Designing a nanobody against a bacterial response regulator receiver

The chemical problem at this site is how to cover an exposed patch of methionine, isoleucine, alanine and phenylalanine while accommodating the polar and positively charged groups around it. Burying nonpolar surface generally pays, but burying a charge or a hydrogen-bonding group without a partner has a cost.

The target is a bacterial response regulator receiver, possibly one domain of a larger protein: MNKEVLAAVSDMIFAAKINGAATQAEVNVTFVKSLEKLIERATNLTPKLIILDLNNPRFDSITAIKELKSNQALCAIPIVGFLSHVQVELRRQAQEIGCDVTIPRSQFNTNLVDILSGQYPSQKTK

The starting binder is a 112-residue nanobody: EVQLVESGGGLVQAGGSLRLSCVASGISSGVDSMAWYRQPPGNERDWVATIDGDETAYADSVKGRFTVSRDNAKNTLYLQMNSLEPEDTATYYCWDYDESIWGQGTLVTVSS

Predicted complex (target, then binder):
Amino acid sequence: MNKEVLAAVSDMIFAAKINGAATQAEVNVTFVKSLEKLIERATNLTPKLIILDLNNPRFDSITAIKELKSNQALCAIPIVGFLSHVQVELRRQAQEIGCDVTIPRSQFNTNLVDILSGQYPSQKTK
Amino acid sequence: EVQLVESGGGLVQAGGSLRLSCVASGISSGVDSMAWYRQPPGNERDWVATIDGDETAYADSVKGRFTVSRDNAKNTLYLQMNSLEPEDTATYYCWDYDESIWGQGTLVTVSS
Repeated sequence: MNKEVLAAVSDMIFAAKINGAATQAEVNVTFVKSLEKLIERATNLTPKLIILDLNNPRFDSITAIKELKSNQALCAIPIVGFLSHVQVELRRQAQEIGCDVTIPRSQFNTNLVDILSGQYPSQKTK
Repeated sequence: EVQLVESGGGLVQAGGSLRLSCVASGISSGVDSMAWYRQPPGNERDWVATIDGDETAYADSVKGRFTVSRDNAKNTLYLQMNSLEPEDTATYYCWDYDESIWGQGTLVTVSS
């Protein structure tokens, strides 16, 4: 069973909390701060899930999604993006370019263990 | 090649203090973004403290009693634990964000 999760989350406090939840979900989370490292680690780990903080102003999440989805070796890996619920345009852009799941940051935080275990919220608009 | 080794654990009376060390070797990026966790006997591993550059953060249960710090010249992360309580009994682990690795842990036992 693939237990590898890759996360582009550069808020260190939040990353540490995700990492703590990973021990409960019995998965291994690898964190990256750059697009170059994201692609390198995704290629080497073949993770079951990629998590992106879409609000990172220093990590271009839209470019990251494009790079992952255009790479034949990586395009099948599910991408869960989280963001502030008020960033409607960013959410729409991420969905349009292929982010598999987009959810508010608060919902991601509440459901950390489930998401790390591969149980994502529905993408139906409510 | 990349290793984290915790030390400084032991038996201490309630109200006492300990300083834990986490020595990092083989880390090319240094010890800039690191965290402490603890696992009480029979329980899950819980976050304790984070240091990221000059910024620190603490779990509510340890605020005001624990201080995380770093000595870059020694590639060492510290956790100063004051006013220890029996509930602080746990194996303490350090974790490095950039390499995504754990140490082996050091046991702290706080007696009443």

Numbering runs sequentially along each chain, with no antibody scheme. All structures and binding changes here are computed, and none was measured in the lab.

In the starting model, the nanobody's framework residues Y37, E44, W47 and W102 lie along the target helix that carries A16, K17, N19, T23 and Q24. Binder residues S33 in CDR1 and T50 and D52 in CDR2 gather around target M12, while CDR3 reaches target T30 and F31 on a strand and K33 in the loop beyond. Each variant is built on the best design so far, the current lead, and compared with it.

When you put Y97->V and D98->E into CDR3, predicted affinity falls. Binder Y97 hydrogen-bonds to the backbone of target V9 and rests against M12, A15, F31 and K33, whereas valine reaches only M12. Glutamate keeps the salt bridge that D98 makes with target K33. Losing the ring is the likelier cause, though the changes are not separated. The starting design stays the lead.

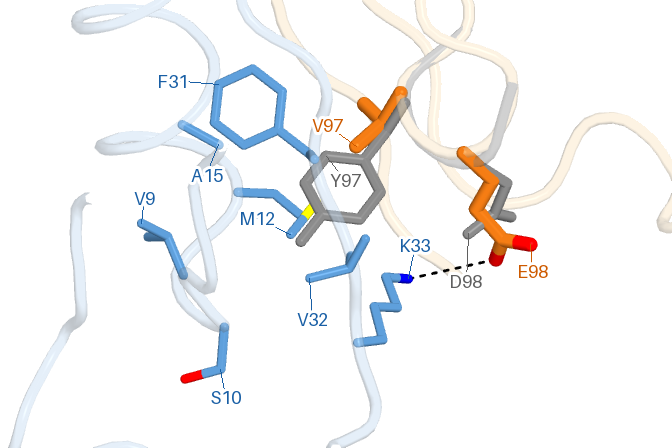
Y97->V and D98->E near target V9, M12, A15, F31 and K33, with old side chains gray, new ones orange and target residues blue. These views use one predicted model apiece and draw its polar contacts as dashes; the text follows the consensus of the predictions, so the two can differ.

Predicted binding verdict, S100->F in CDR3: much worse. The serine sits against target T30 and hydrogen-bonds to the backbone of F31. With phenylalanine, the complex has no reliable modelled arrangement. A bulky ring with no hydroxyl probably suits this strand edge poorly, and S100 stays.

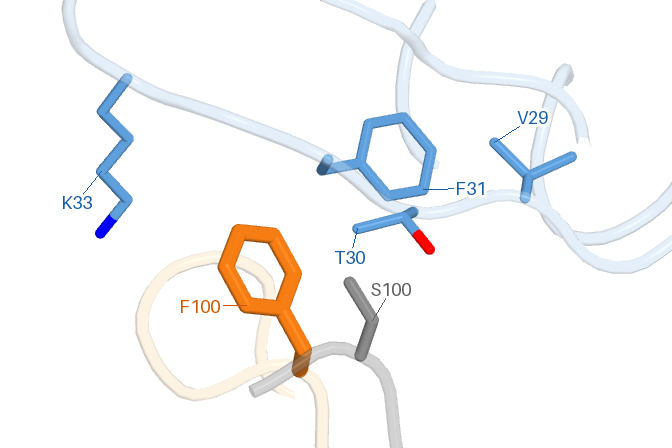
S100->F beside target V29, T30, F31 and K33.

What D52->R in CDR2 does, basically, is boost predicted binding. Aspartate only touches target M12. Arginine keeps that contact and adds a hydrogen bond to the backbone of target S10, plausibly because it has both the reach and the donor groups that aspartate lacks. This variant becomes the current lead.

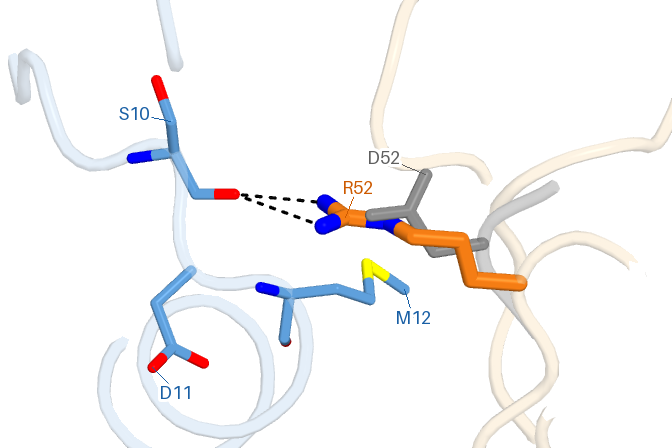
D52->R with target S10, D11 and M12.

Put D98->L into CDR3 and predicted affinity drops sharply. Leucine still lies against target K33 but cannot form the aspartate's salt bridge. In this lead, nonpolar contact seems a poor exchange for the charge pair, so the change is dropped.

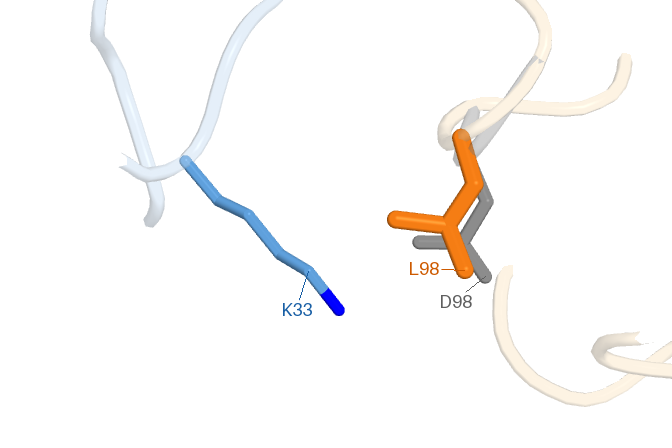
D98->L next to target K33.

For T50->P in CDR2 together with Y97->F in CDR3, the predicted verdict is improved binding. Proline keeps the threonine's contact with target M12 and adds A16. Phenylalanine gives up the hydrogen bond to target V9 and the contacts with M12 and K33, settling against A15, A16 and F31. Binder E55 now touches M12, while W95 leaves it. Both changes remove a hydroxyl next to nonpolar surface, which may be the benefit, and they go forward as a pair.

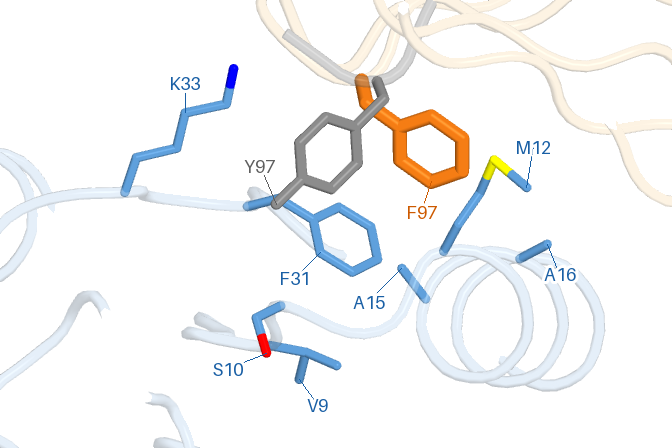
Y97->F among target V9, M12, A15, A16, F31 and K33.

What R52->E does is reduce predicted binding by a wide margin. Glutamate stays on target M12 and even forms a salt bridge with K33, but the hydrogen bond to the S10 backbone disappears. Elsewhere the binder loses contact with target T23 and T30. The new charge pair apparently cannot make up for these losses, so R52 stays.

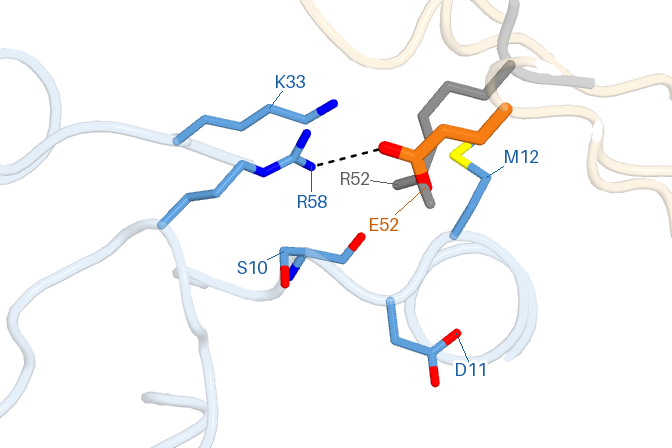
R52->E with target S10, D11, M12, K33 and R58.

With P50->E and S100->T in the binder, expected affinity falls a long way. No dependable model of the complex emerges, so there are no new contacts to read. Glutamate would bring a charge to target M12 and A16, and threonine would add a methyl group beside the T30 and F31 strand. Either could be at fault, and neither is kept.

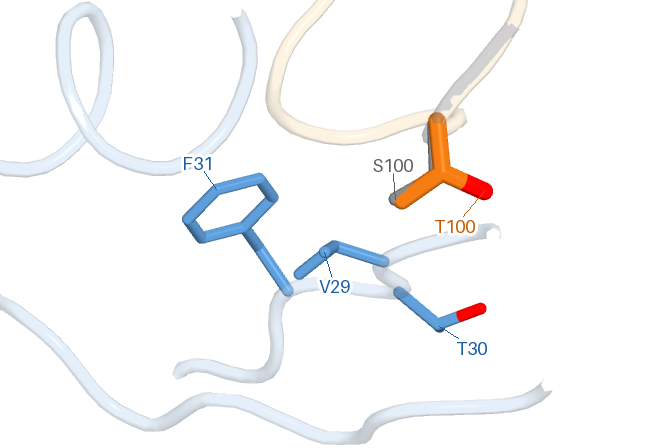
S100->T, with the variant laid onto the earlier design's pose, beside target V29, T30 and F31.

The computed verdict on R52->N plus E55->D, both in CDR2, is worse binding. Both shorter side chains still touch target M12, but asparagine does not make the hydrogen bond to S10. Framework contacts with target N19 and T23 also slip. That fits a need for reach at position 52, although the change at 55 may contribute. The lead is unchanged.

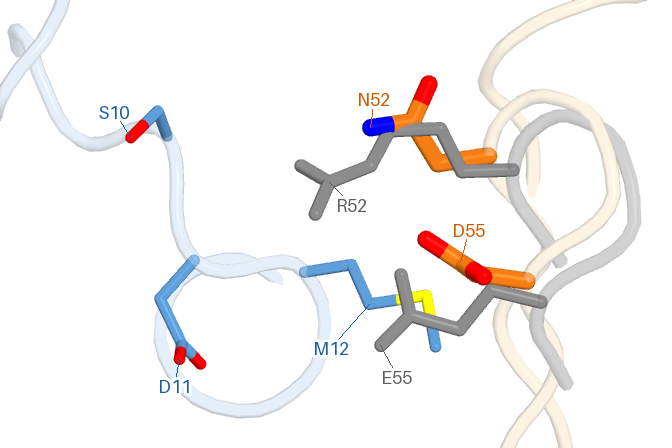
R52->N and E55->D around target S10, D11 and M12.

What V31->I and S33->W in CDR1 do is raise predicted affinity. In the current lead, neither position holds a steady contact with the target, and isoleucine does not make one either. Tryptophan, however, reaches target S10 and A15. Its broad ring probably covers surface that serine leaves open, though it is not tested alone. Both changes enter the lead.

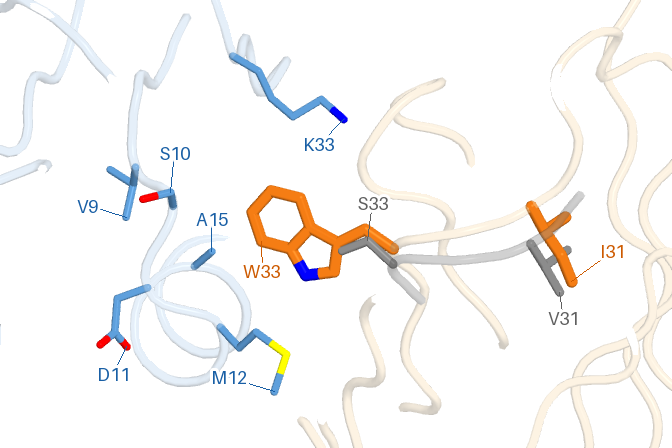
S33->W and V31->I, with target V9, S10, D11, M12, A15 and K33.

When you put P50->T and R52->N into CDR2, predicted affinity falls steeply. Both residues still touch target M12, but the S10 hydrogen bond goes, as does binder W47's contact with target K17. Removing the arginine also removes a positive charge close to target R58, yet any relief from repulsion seems to be outweighed. The lead keeps P50 and R52.

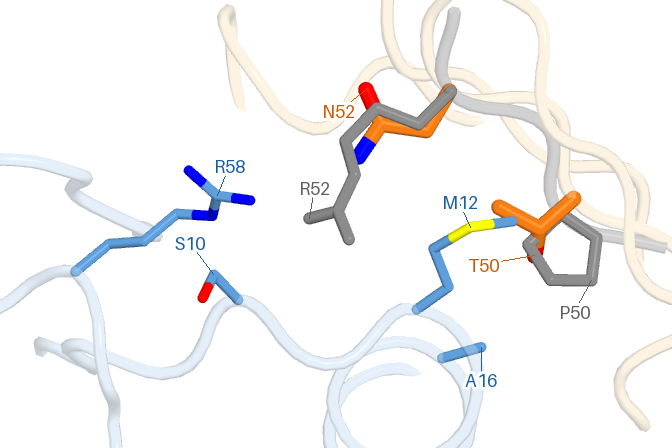
R52->N and P50->T near target S10, M12, A16 and R58.

Predicted verdict, F97->Y in CDR3: about steady. Tyrosine keeps target A15 and F31, loses A16, and does not recover its original hydrogen bond to V9. The hydroxyl seems to matter little here, which hints that proline supplied the earlier gain from T50->P and Y97->F, although the lead has changed since. F97 stays.

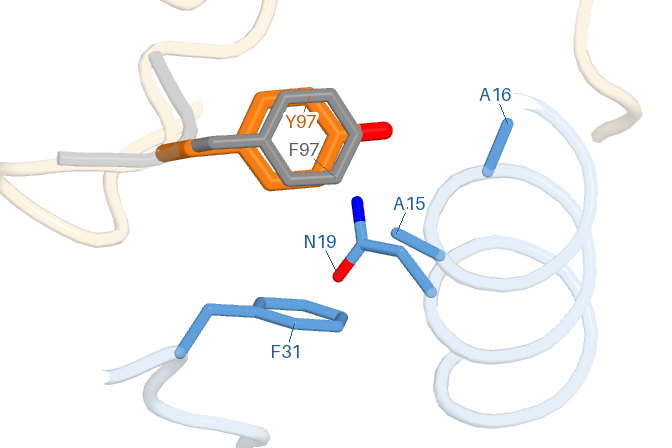
F97->Y with target A15, A16, N19 and F31.

The effect of P50->R is to cut predicted binding severely. Proline sits against target M12, and with arginine the binder finds no convincing placement. Together with the glutamate variant, this suggests that a long, charged side chain does not belong here. The change is discarded.

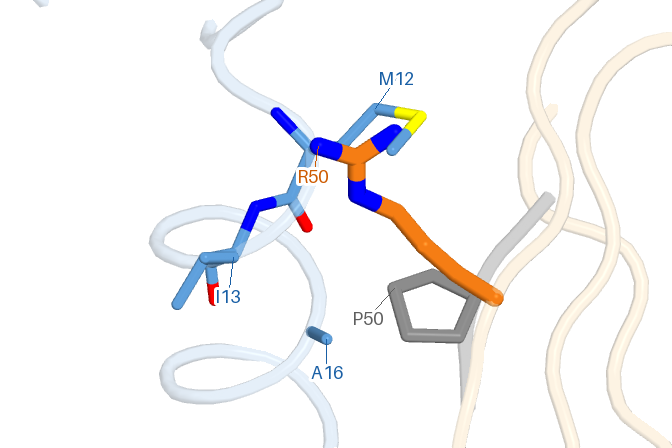
P50->R, with the variant laid onto the earlier design's pose, near target M12, I13 and A16.

Put D98->L into the current lead and predicted affinity rises. Leucine again trades the salt bridge for nonpolar contact with target K33, but this time binder D32 takes over the charge pair. The L98 backbone hydrogen-bonds to target R41, binder F97 forms a backbone-to-backbone hydrogen bond with target F31, and W33 replaces W95 against F31.

This same change was predicted to be very costly before positions 31, 33, 50 and 97 were altered. The likely difference is that the surrounding loops can now give K33 another partner, so a substitution is worth reassessing once its neighbours change. This variant is the new lead.

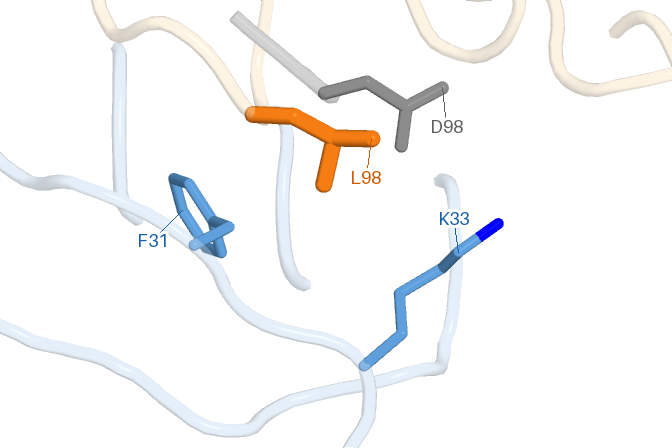
D98->L beside target F31 and K33.

For F97->L, the predicted verdict is far weaker binding. Leucine keeps target A15, F31 and the backbone hydrogen bond, but loses A16. Tyrosine also lost A16 at little cost, so that contact alone does not explain the drop. More likely, the position needs a flat aromatic ring, and F97 is retained.

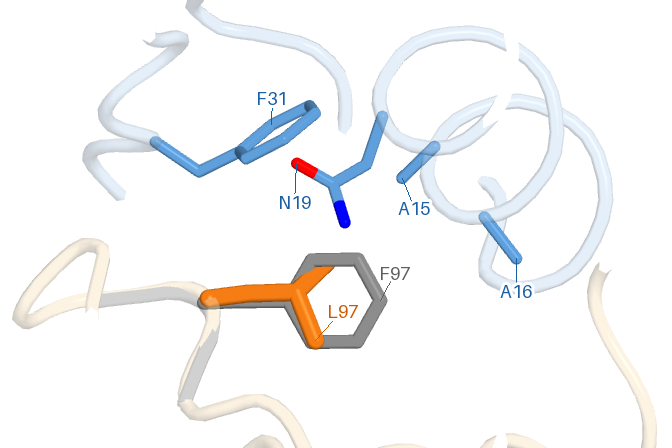
F97->L among target A15, A16, N19 and F31.

What D32->F in CDR1 and S100->D in CDR3 do is lower predicted affinity greatly. Phenylalanine gives up the salt bridge to target K33 and finds no lasting contact of its own. In the lead, S100 hydrogen-bonds to target N28 and T30, whereas aspartate only grazes V29. Binder F97 also comes off target A15 and A16. With polar anchors lost at both positions, the blame cannot be divided, and both changes are dropped.

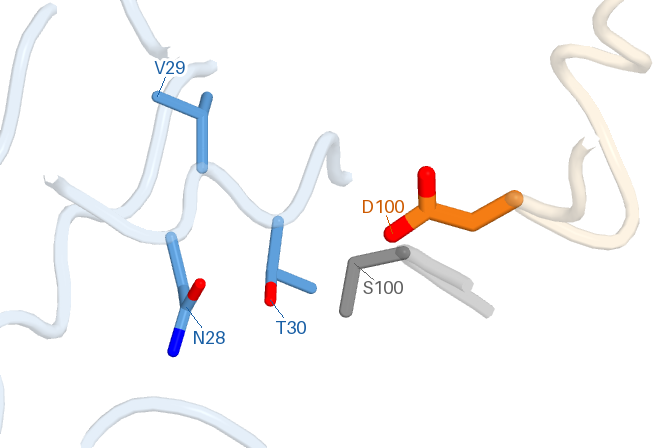
S100->D beside target N28, V29 and T30.

When W33->G and E55->D go into the binder, expected affinity plunges. Tryptophan lies against target A15, F31 and K33, while glycine just brushes M12, and the shorter acid at 55 lets go of M12. The CDR3 hydrogen bonds from F97 to target F31, L98 to R41 and S100 to T30 also vanish, though S100 picks up the F31 backbone. The tryptophan may help hold CDR3 in place, but this pair cannot establish that. The lead stands.

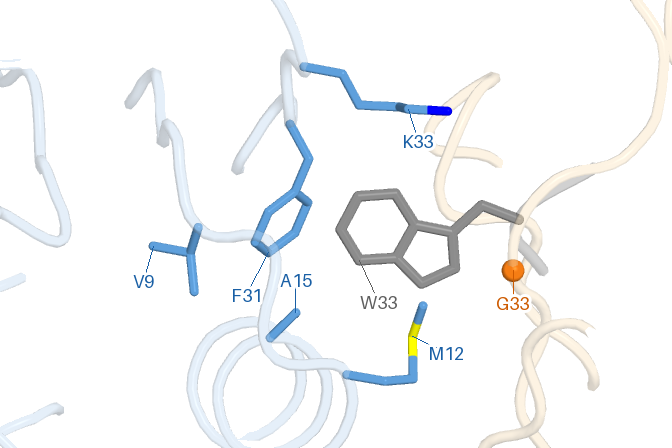
W33->G with target V9, M12, A15, F31 and K33.

Computed binding verdict, F97->W: much worse. Tryptophan keeps the phenylalanine's contacts and adds target N19, but binder W33 loses K33 and S100 loses its hydrogen bond to T30. The larger ring probably displaces its neighbours, so F97 stays.

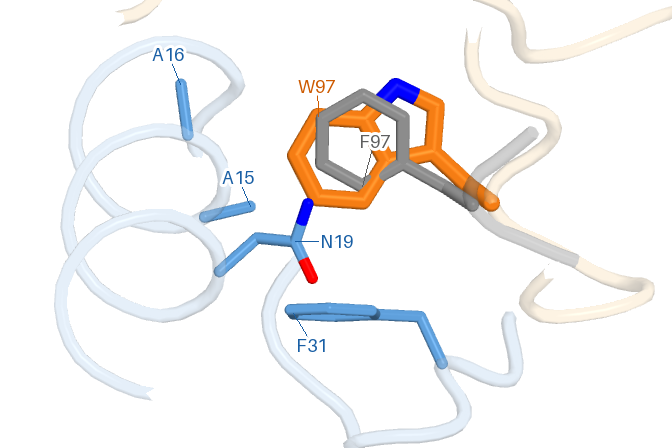
F97->W among target A15, A16, N19 and F31.

The best design overall carries V31->I, S33->W, T50->P, D52->R, Y97->F and D98->L. It is predicted to bind far better than the start, and its interface is modelled with confidence.

Its sequence is: EVQLVESGGGLVQAGGSLRLSCVASGISSGIDWMAWYRQPPGNERDWVAPIRGDETAYADSVKGRFTVSRDNAKNTLYLQMNSLEPEDTATYYCWDFLESIWGQGTLVTVSS

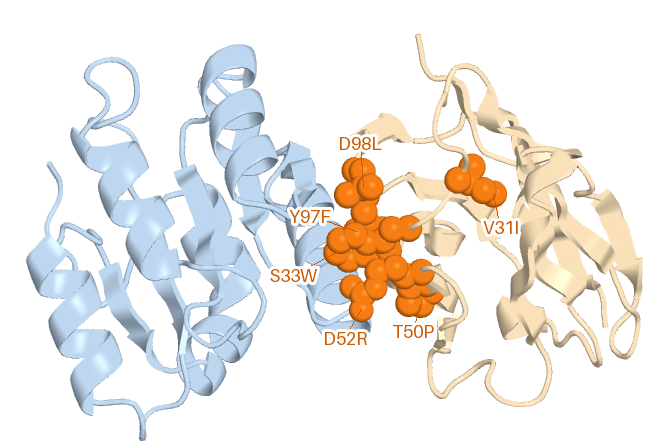
The whole final complex, with the target pale blue, the binder pale orange and side chains that differ from the start as orange spheres.

For this target, the predictions favor nonpolar cover of the central patch. That means a compact, uncharged residue such as proline at binder position 50 against target M12 and A16, and a broad ring such as tryptophan at 33 against A15 and F31, though both entered the lead with a second change. Position 97 does best with phenylalanine or tyrosine. Framework Y37, W47 and W102, never varied here, continue the interface along the target helix.

Around the rim, the predictions favor well-placed polar groups: arginine at 52 to reach the target S10 backbone, a small serine at 100 for the strand around T30, and an acidic partner for K33. Leucine at 98 is favored only in the setting where D32 supplies that partner, and binder E99 pairs with target R41 in the final model. They argue against long charged residues at 50, acids or asparagine at 52, a bulky ring at 100, and anything at 97 that lacks the ring or enlarges it to tryptophan.